The starting design was a 117-residue nanobody (VHH) modelled against a mostly helical face of a DUF7878 domain-containing protein from a Chloroflexota bacterium. All structures and binding changes were computed, and none was measured in the lab.

Target sequence: MISIDFRDARIDGRRPTERHEVLLRIVARLVVTDDGTELFAESEFPIVELAQHLWRWLRVGAVNNSGFTYKSMESEQEDLLWFARESDGWSIGSADRKIAAGVRLEEIRTASERFVDRVSVEIPGSLGVPVRDVIVGS

Starting nanobody: QVQLVESGGGLVQSGDSLRLSCTASGRIFSLSAMGWYRQAPGKRRELVADIYDNGDTVYADSVKGRFTISRDNTKDTVYLQMNSLKPEDTAVYYCNAVRFPPFREYWGKGTQVTVSS

Structure prediction before any mutation:
Amino acid sequence: MISIDFRDARIDGRRPTERHEVLLRIVARLVVTDDGTELFAESEFPIVELAQHLWRWLRVGAVNNSGFTYKSMESEQEDLLWFARESDGWSIGSADRKIAAGVRLEEIRTASERFVDRVSVEIPGSLGVPVRDVIVGS
Amino acid sequence: QVQLVESGGGLVQSGDSLRLSCTASGRIFSLSAMGWYRQAPGKRRELVADIYDNGDTVYADSVKGRFTISRDNTKDTVYLQMNSLKPEDTAVYYCNAVRFPPFREYWGKGTQVTVSS
Repeated sequence: MISIDFRDARIDGRRPTERHEVLLRIVARLVVTDDGTELFAESEFPIVELAQHLWRWLRVGAVNNSGFTYKSMESEQEDLLWFARESDGWSIGSADRKIAAGVRLEEIRTASERFVDRVSVEIPGSLGVPVRDVIVGS
Repeated sequence: QVQLVESGGGLVQSGDSLRLSCTASGRIFSLSAMGWYRQAPGKRRELVADIYDNGDTVYADSVKGRFTISRDNTKDTVYLQMNSLKPEDTAVYYCNAVRFPPFREYWGKGTQVTVSS
């Protein structure tokens, strides 16, 4: 089963006080696994911004069977994580790299929900930064 | 367990108004979002309107200016006021709600809205 996780979350620089700072200054090693086998990892990943994008996709895009693309506000030219519908199921990738193929949408939904939940609990608990209203807000 | 119960669907004529309501029941934590989705025959389910616990709203372009979503948090109830109905609005309308955190999603059984020309 596909999992989207993170490790070693930290504040990059000064403690964030503004919404855009909360979105961008909380970074971690993003990890995608399949049954515990690491398929992809990326350091310094803005996990709160990713959670906000995944939350939005879970409300709208996933229901419509629409793809997902995440570009950081700071990295306009690169899709840092994407999900795409293909003839044989769904694919997960980053930039021009395909991480996994033939995945069921429900696995990607479940992985996304767990990731968003984990960010919402662990970041306030470990770093003292509230993130829930940043993730849910429009 | 949360259950969503829709009401207010039916058969109406083009130009008519209709009001849908959806009440969440059961052991209810604060619901972060409540909304309405619809599915016409042969089409994908699509968002109609969503309302968050901070009052922010989202509408599909096809319904802006005609539909209004509102929420009564004291009753865990969401409403959809549908004005100037068109035959294209014919669909099953589903109530949806999300608790967060943790992410928990709930769907109603749907209510049929049929708009005749």

Numbering is sequential along each chain, not by an antibody scheme, and all edits are in the binder. In CDR3, F100 and F103 lay against the target's W55 and nearby nonpolar residues. The binder's D50 and N96 engaged target R59, its S32 and D53 engaged target R132, and its E105 paired with target R109. Framework residues rested on the target's V60 and V63.

## Mutant 1: E105->Q

With E105->Q in CDR3, predicted target binding was enhanced. The salt bridge to target R109 gave way to hydrogen bonds with target R59 and the backbone of L58 and R59. An amide can donate hydrogen bonds to backbone carbonyls, as a carboxylate cannot, which may explain the gain. This mutant became the running best.

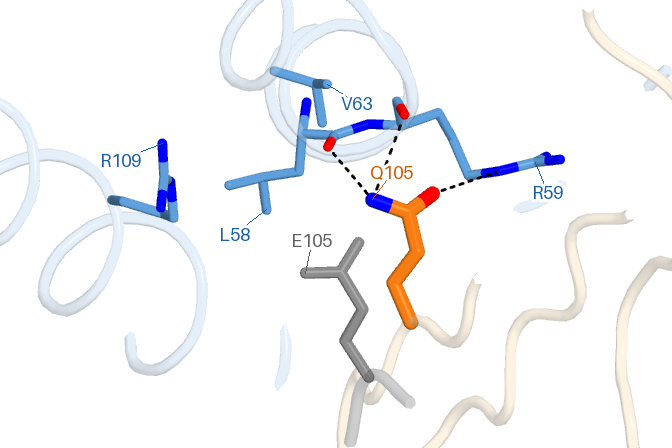
E105->Q near target L58, R59 and R109, with the old side chain gray, the new one orange and target residues blue. These views use one predicted model apiece and draw its polar contacts as dashes; some don't hold up in repeat predictions, and the text doesn't count them.

## Mutant 2: S32->E and Y52->M

S32->E in CDR1 with Y52->M in CDR2 was a loss for predicted binding. E32 turned a hydrogen bond with target R132 into a salt bridge, but binder D53 lost its own, suggesting that one acid merely displaced another. M52 kept the tyrosine's contacts with target W55 and V136, but not S138.

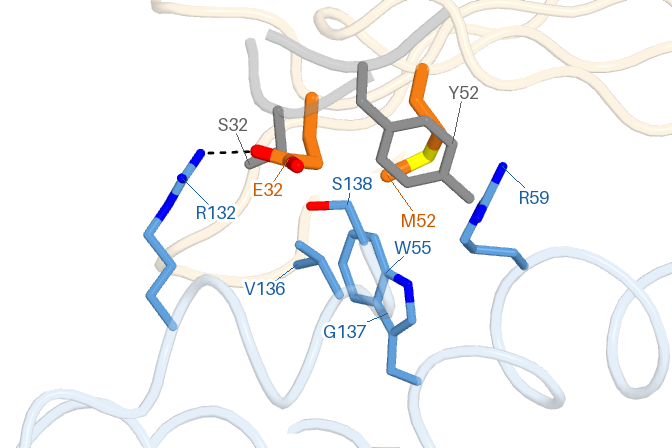
S32->E and Y52->M beside target W55, R132, V136 and S138.

## Mutant 3: V58->N and F103->H

Scored against the target, V58->N in CDR2 with F103->H in CDR3 gave a large loss in predicted affinity. Binder V58 had touched target S138, and F103 had covered target W55, L58, R59 and E113. The mutant could not be placed reliably. Polar replacements may suit these contacts poorly, though neither edit was isolated.

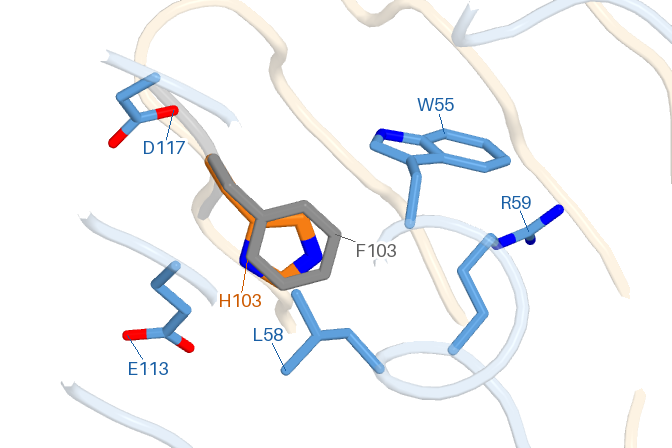
F103->H with target W55, L58, R59 and E113.

## Mutant 4: S32->D and A33->Q

The CDR1 edits S32->D and A33->Q appeared to impair modelled binding. D32 formed a salt bridge with target R132, and Q33 hydrogen-bonded to target R59, which alanine had only grazed. However, binder D53 and D56 lost their bonds to target R132 and S138, as in mutant 2, again suggesting competition between acids.

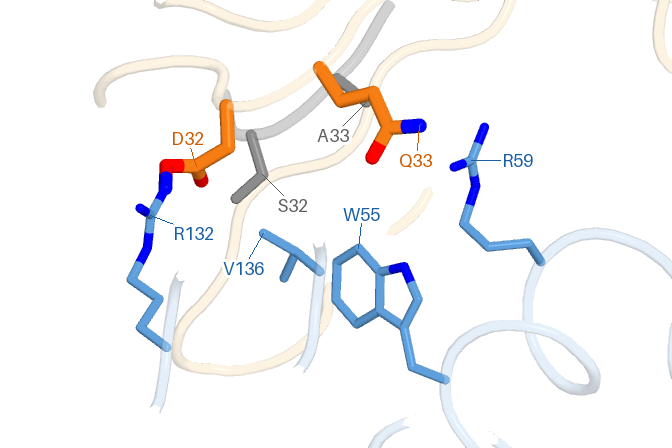
S32->D and A33->Q near target R59 and R132.

## Mutant 5: D56->T and F103->M

The model's output for D56->T in CDR2 with F103->M was impaired binding. T56 gave up the hydrogen bond to target S138. M103 still met target W55, L58 and D117, but no longer R59 or E113. Either the missing bond or the narrower side chain could have been responsible.

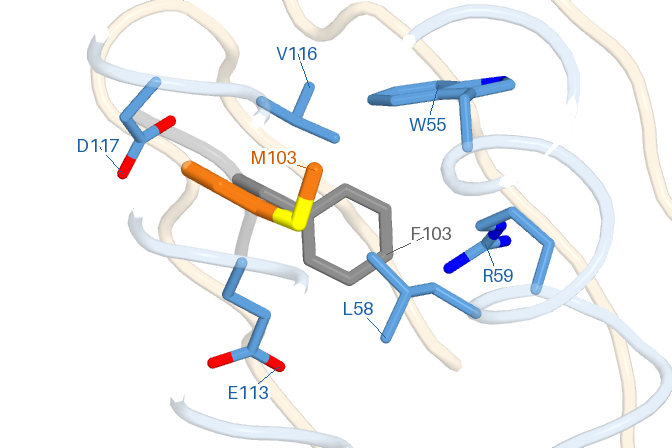
F103->M beside target W55, L58 and D117.

## Mutant 6: Y52->F

In mutant Y52->F, predicted binding was greatly diminished. Without its hydroxyl, the ring stayed on target W55 but left V136 and S138 for R56. Binder R45 and Q105 also lost hydrogen bonds to target N64 and R59, so the hydroxyl may have helped set how the nanobody sat.

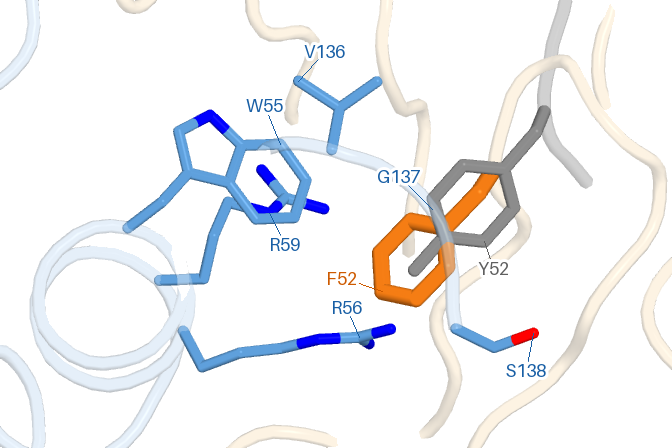
Y52->F among target W55, R56, V136 and S138.

## Mutant 7: F103->T

F103->T was a large loss for computed binding, and left no trustworthy model of the complex. A short, polar threonine probably could not cover the surface around target W55 and L58 as the phenyl ring had.

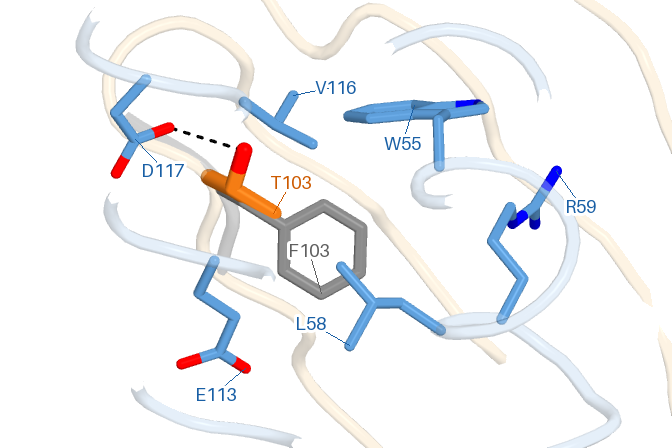
F103->T with target W55, L58, R59 and E113.

## Mutant 8: Y52->M

Assessed alone against the target, Y52->M showed a loss in predicted affinity. Tyrosine had rested on target W55, V136 and S138, whereas methionine only brushed V136. A flexible chain seemed a poor substitute for the flat ring.

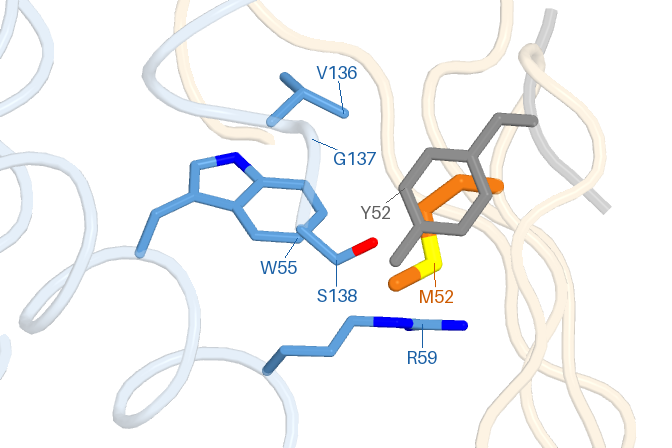
Y52->M near target W55, V136 and S138.

## Mutant 9: D53->A

D53->A in CDR2 appeared to impair predicted binding. The salt bridge to target R132 disappeared, and alanine found no lasting contact. Little else changed, which suggested that the charge pair itself was useful.

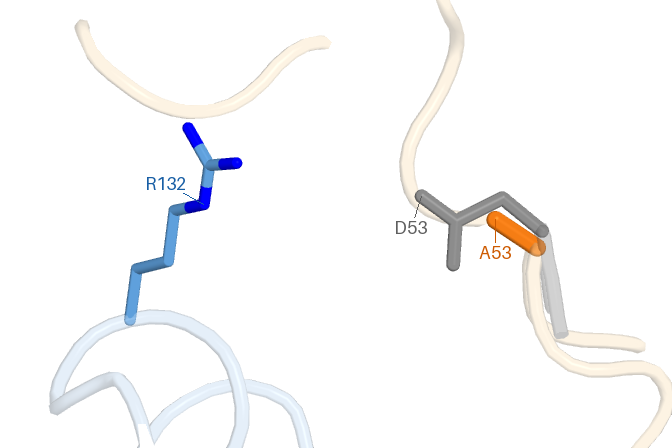
D53->A beside target R132.

## Mutant 10: Y52->N and V98->Q

For Y52->N with V98->Q in CDR3, the model returned severely impaired binding. The edits removed the ring lying on target W55 and V136 and put a longer, polar chain where valine had met target R59. With no dependable placement, their effects could not be separated.

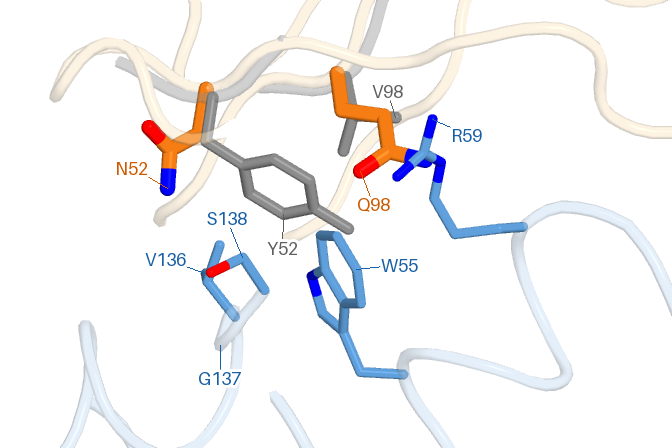
Y52->N and V98->Q laid onto the earlier design's pose, near target W55, R59 and V136.

## Mutant 11: S30->R and N96->F

With S30->R in CDR1 and N96->F in CDR3, expected binding was sharply diminished. Where serine had made no stable contact, R30 paired with target D133 but also approached the positive R132. F96 lay against target R59 without asparagine's hydrogen bond, and binder Q105 lost a bond to that arginine too. Repulsion and lost polar partners were both plausible causes.

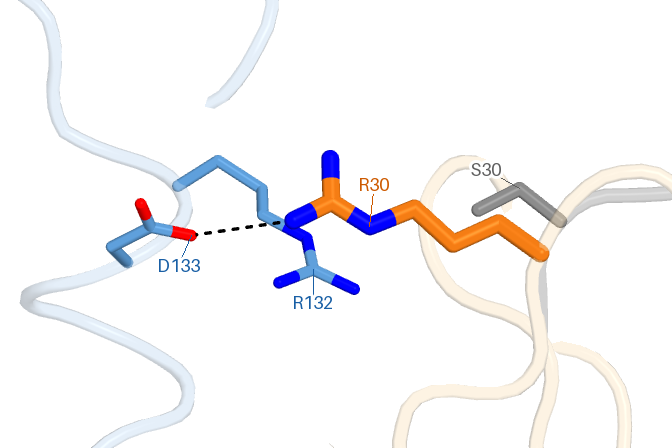
S30->R near target R132 and D133.

## Mutant 12: Y52->D

Y52->D was a loss for modelled binding. The short acid only skimmed target R59 and V136, giving up the ring's packing, and binder N96 lost its hydrogen bond to R59. The contacts did not explain why this drastic edit cost less than phenylalanine had.

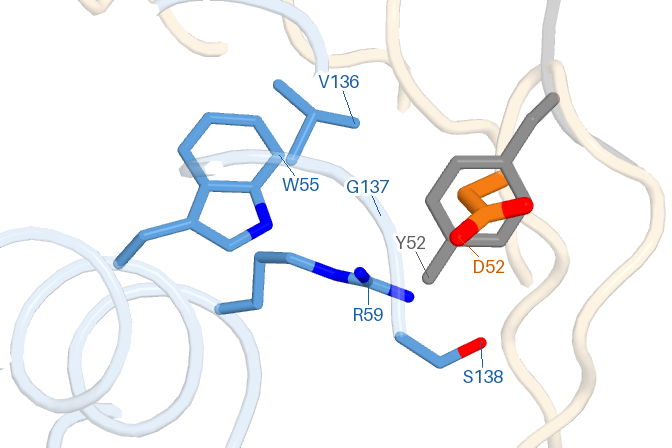
Y52->D with target W55, R59 and V136.

## Mutant 13: A33->W and V98->Q

Scored against the target, A33->W with V98->Q produced a large loss in computed affinity. Both original side chains were small and sat by target R59, so crowding was possible, but the complex was too uncertain to show it.

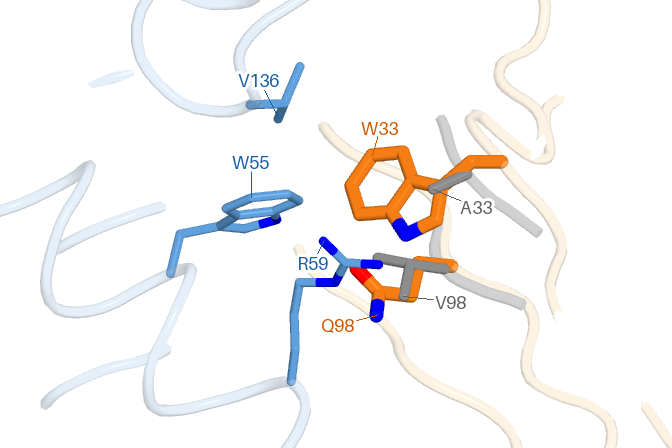
A33->W and V98->Q beside target W55, R59 and V136.

## Mutant 14: D53->Y and P102->H

D53->Y with P102->H in CDR3 appeared to impair predicted binding severely, and no convincing pose emerged. The first edit removed an acidic partner of target R132. The second replaced a proline that scarcely met target D117 but may have stiffened the loop.

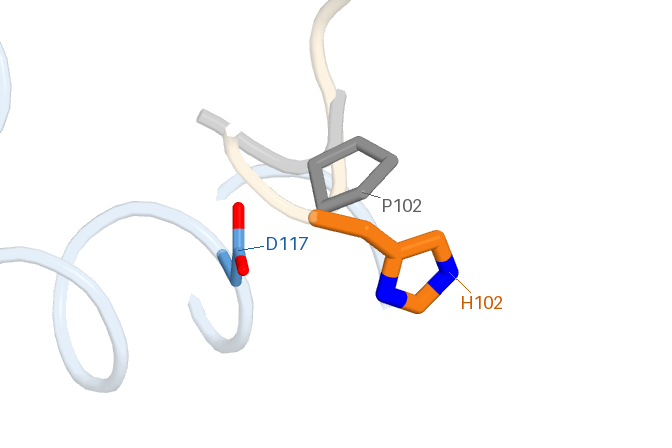
P102->H near target D117.

## Mutant 15: F29->S and V58->E

The model's output for F29->S in CDR1 with V58->E was improved binding. E58 traded valine's contact with target S138 for a salt bridge to target R56, while binder D56 lost its hydrogen bond to S138. Position 29 made no consistent target contact before or after, so the new charge pair was the likelier cause, although it was not tested alone. Both edits joined E105->Q in the running best.

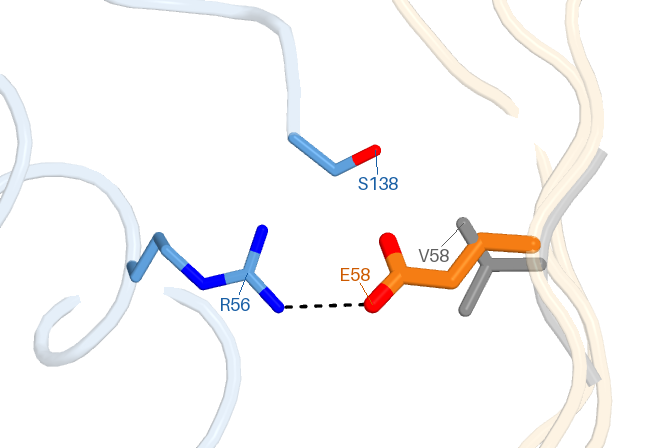
V58->E with target R56 and S138.

## Mutant 16: V98->A

In mutant V98->A, predicted binding was greatly diminished. Valine had touched target W55 and R59, but alanine reached only R59. Binder S32 and Y37 also lost hydrogen bonds to target R132 and R59. In this setting, the smaller side chain may have loosened the fit around W55.

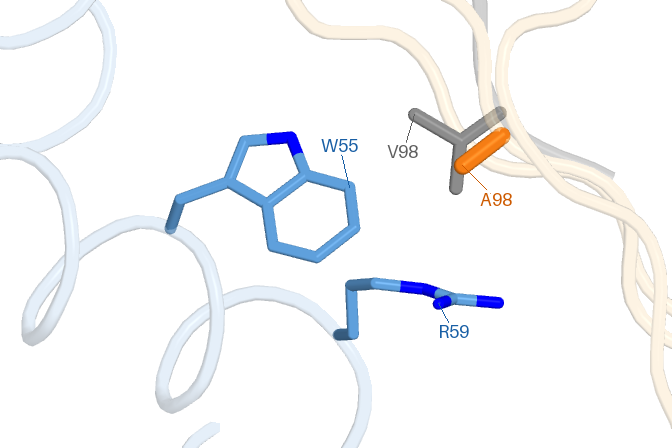
V98->A beside target W55 and R59.

## Mutant 17: V98->A and F100->I

V98->A with F100->I, both in CDR3, was a gain for predicted binding. I100 kept the ring's contacts with target W55, V116, R132, I135 and V136, dropping only S120. A98 now reached both W55 and R59, and binder P101 moved from target S120 to V121. Since V98->A alone had fared badly, F100->I made the difference, perhaps by letting the loop settle closer. Both edits entered the running best.

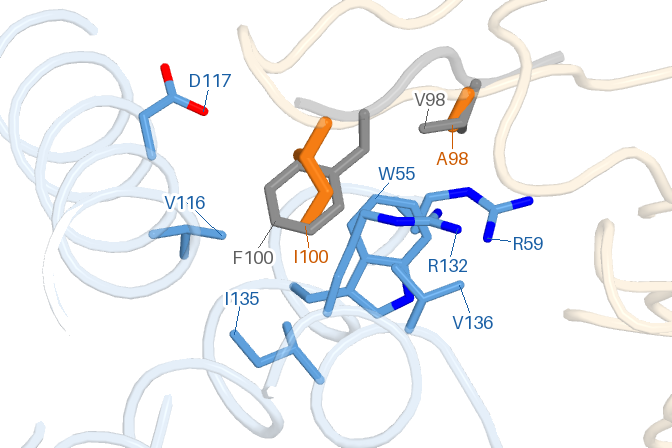
V98->A and F100->I among target W55, R59, V116, I135 and V136.

## Mutant 18: N96->R

Evaluated against the target, N96->R gave a large loss in predicted affinity. R96 lay against target R59 without the former hydrogen bond. Binder Y37 and A98 lost contacts with R59, while Y52 and E58 gained them. Placing two positive charges together probably disturbed the network around that arginine.

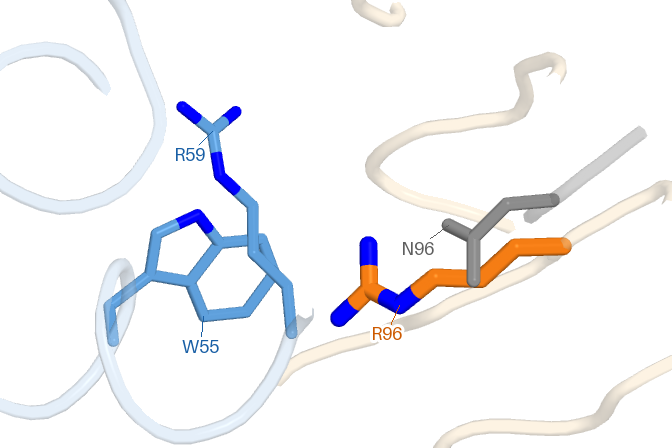
N96->R near target W55 and R59.

## The final design and what the predictions favored

Mutant 17 was the overall best, carrying F29->S, V58->E, V98->A, F100->I and E105->Q. Its interface was modelled with confidence, and its predicted binding was far better than the starting design's.

Final nanobody: QVQLVESGGGLVQSGDSLRLSCTASGRISSLSAMGWYRQAPGKRRELVADIYDNGDTEYADSVKGRFTISRDNTKDTVYLQMNSLKPEDTAVYYCNAARIPPFRQYWGKGTQVTVSS

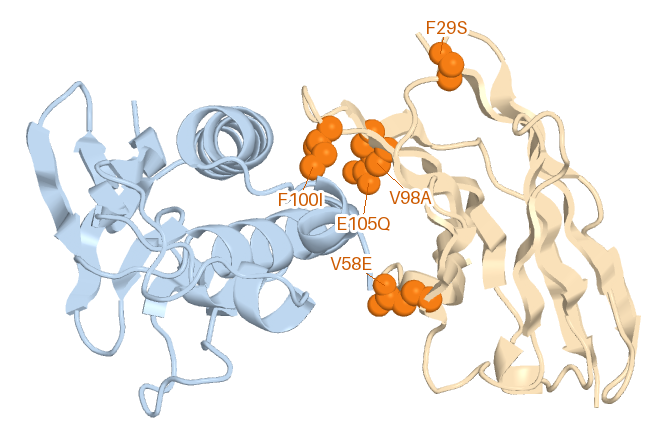
The final complex, with the target pale blue, the binder pale orange and side chains that differ from the start as orange spheres.

The predictions favored nonpolar CDR3 side chains around the target's W55, with an aromatic ring at binder position 103 and the compact pairing of A98 with I100. Alanine at 98 was favored only alongside that isoleucine, which was never tried with valine. At binder position 52, against the target's C-terminal end, tyrosine outperformed every replacement tried.

They also favored suitable partners for the target's arginines. Target R59 took an acid, binder D50, and neutral hydrogen-bonding groups from Y37, N96 and Q105. Target R132 took binder S32 and D53, and target R56 took binder E58.

The computed results argued against replacing binder Y52 or F103, removing the acid at 53, or putting a positive charge at 96. On the weaker evidence of paired edits, they also argued against an acid at 32, larger side chains at 33, phenylalanine at 96 and glutamine at 98.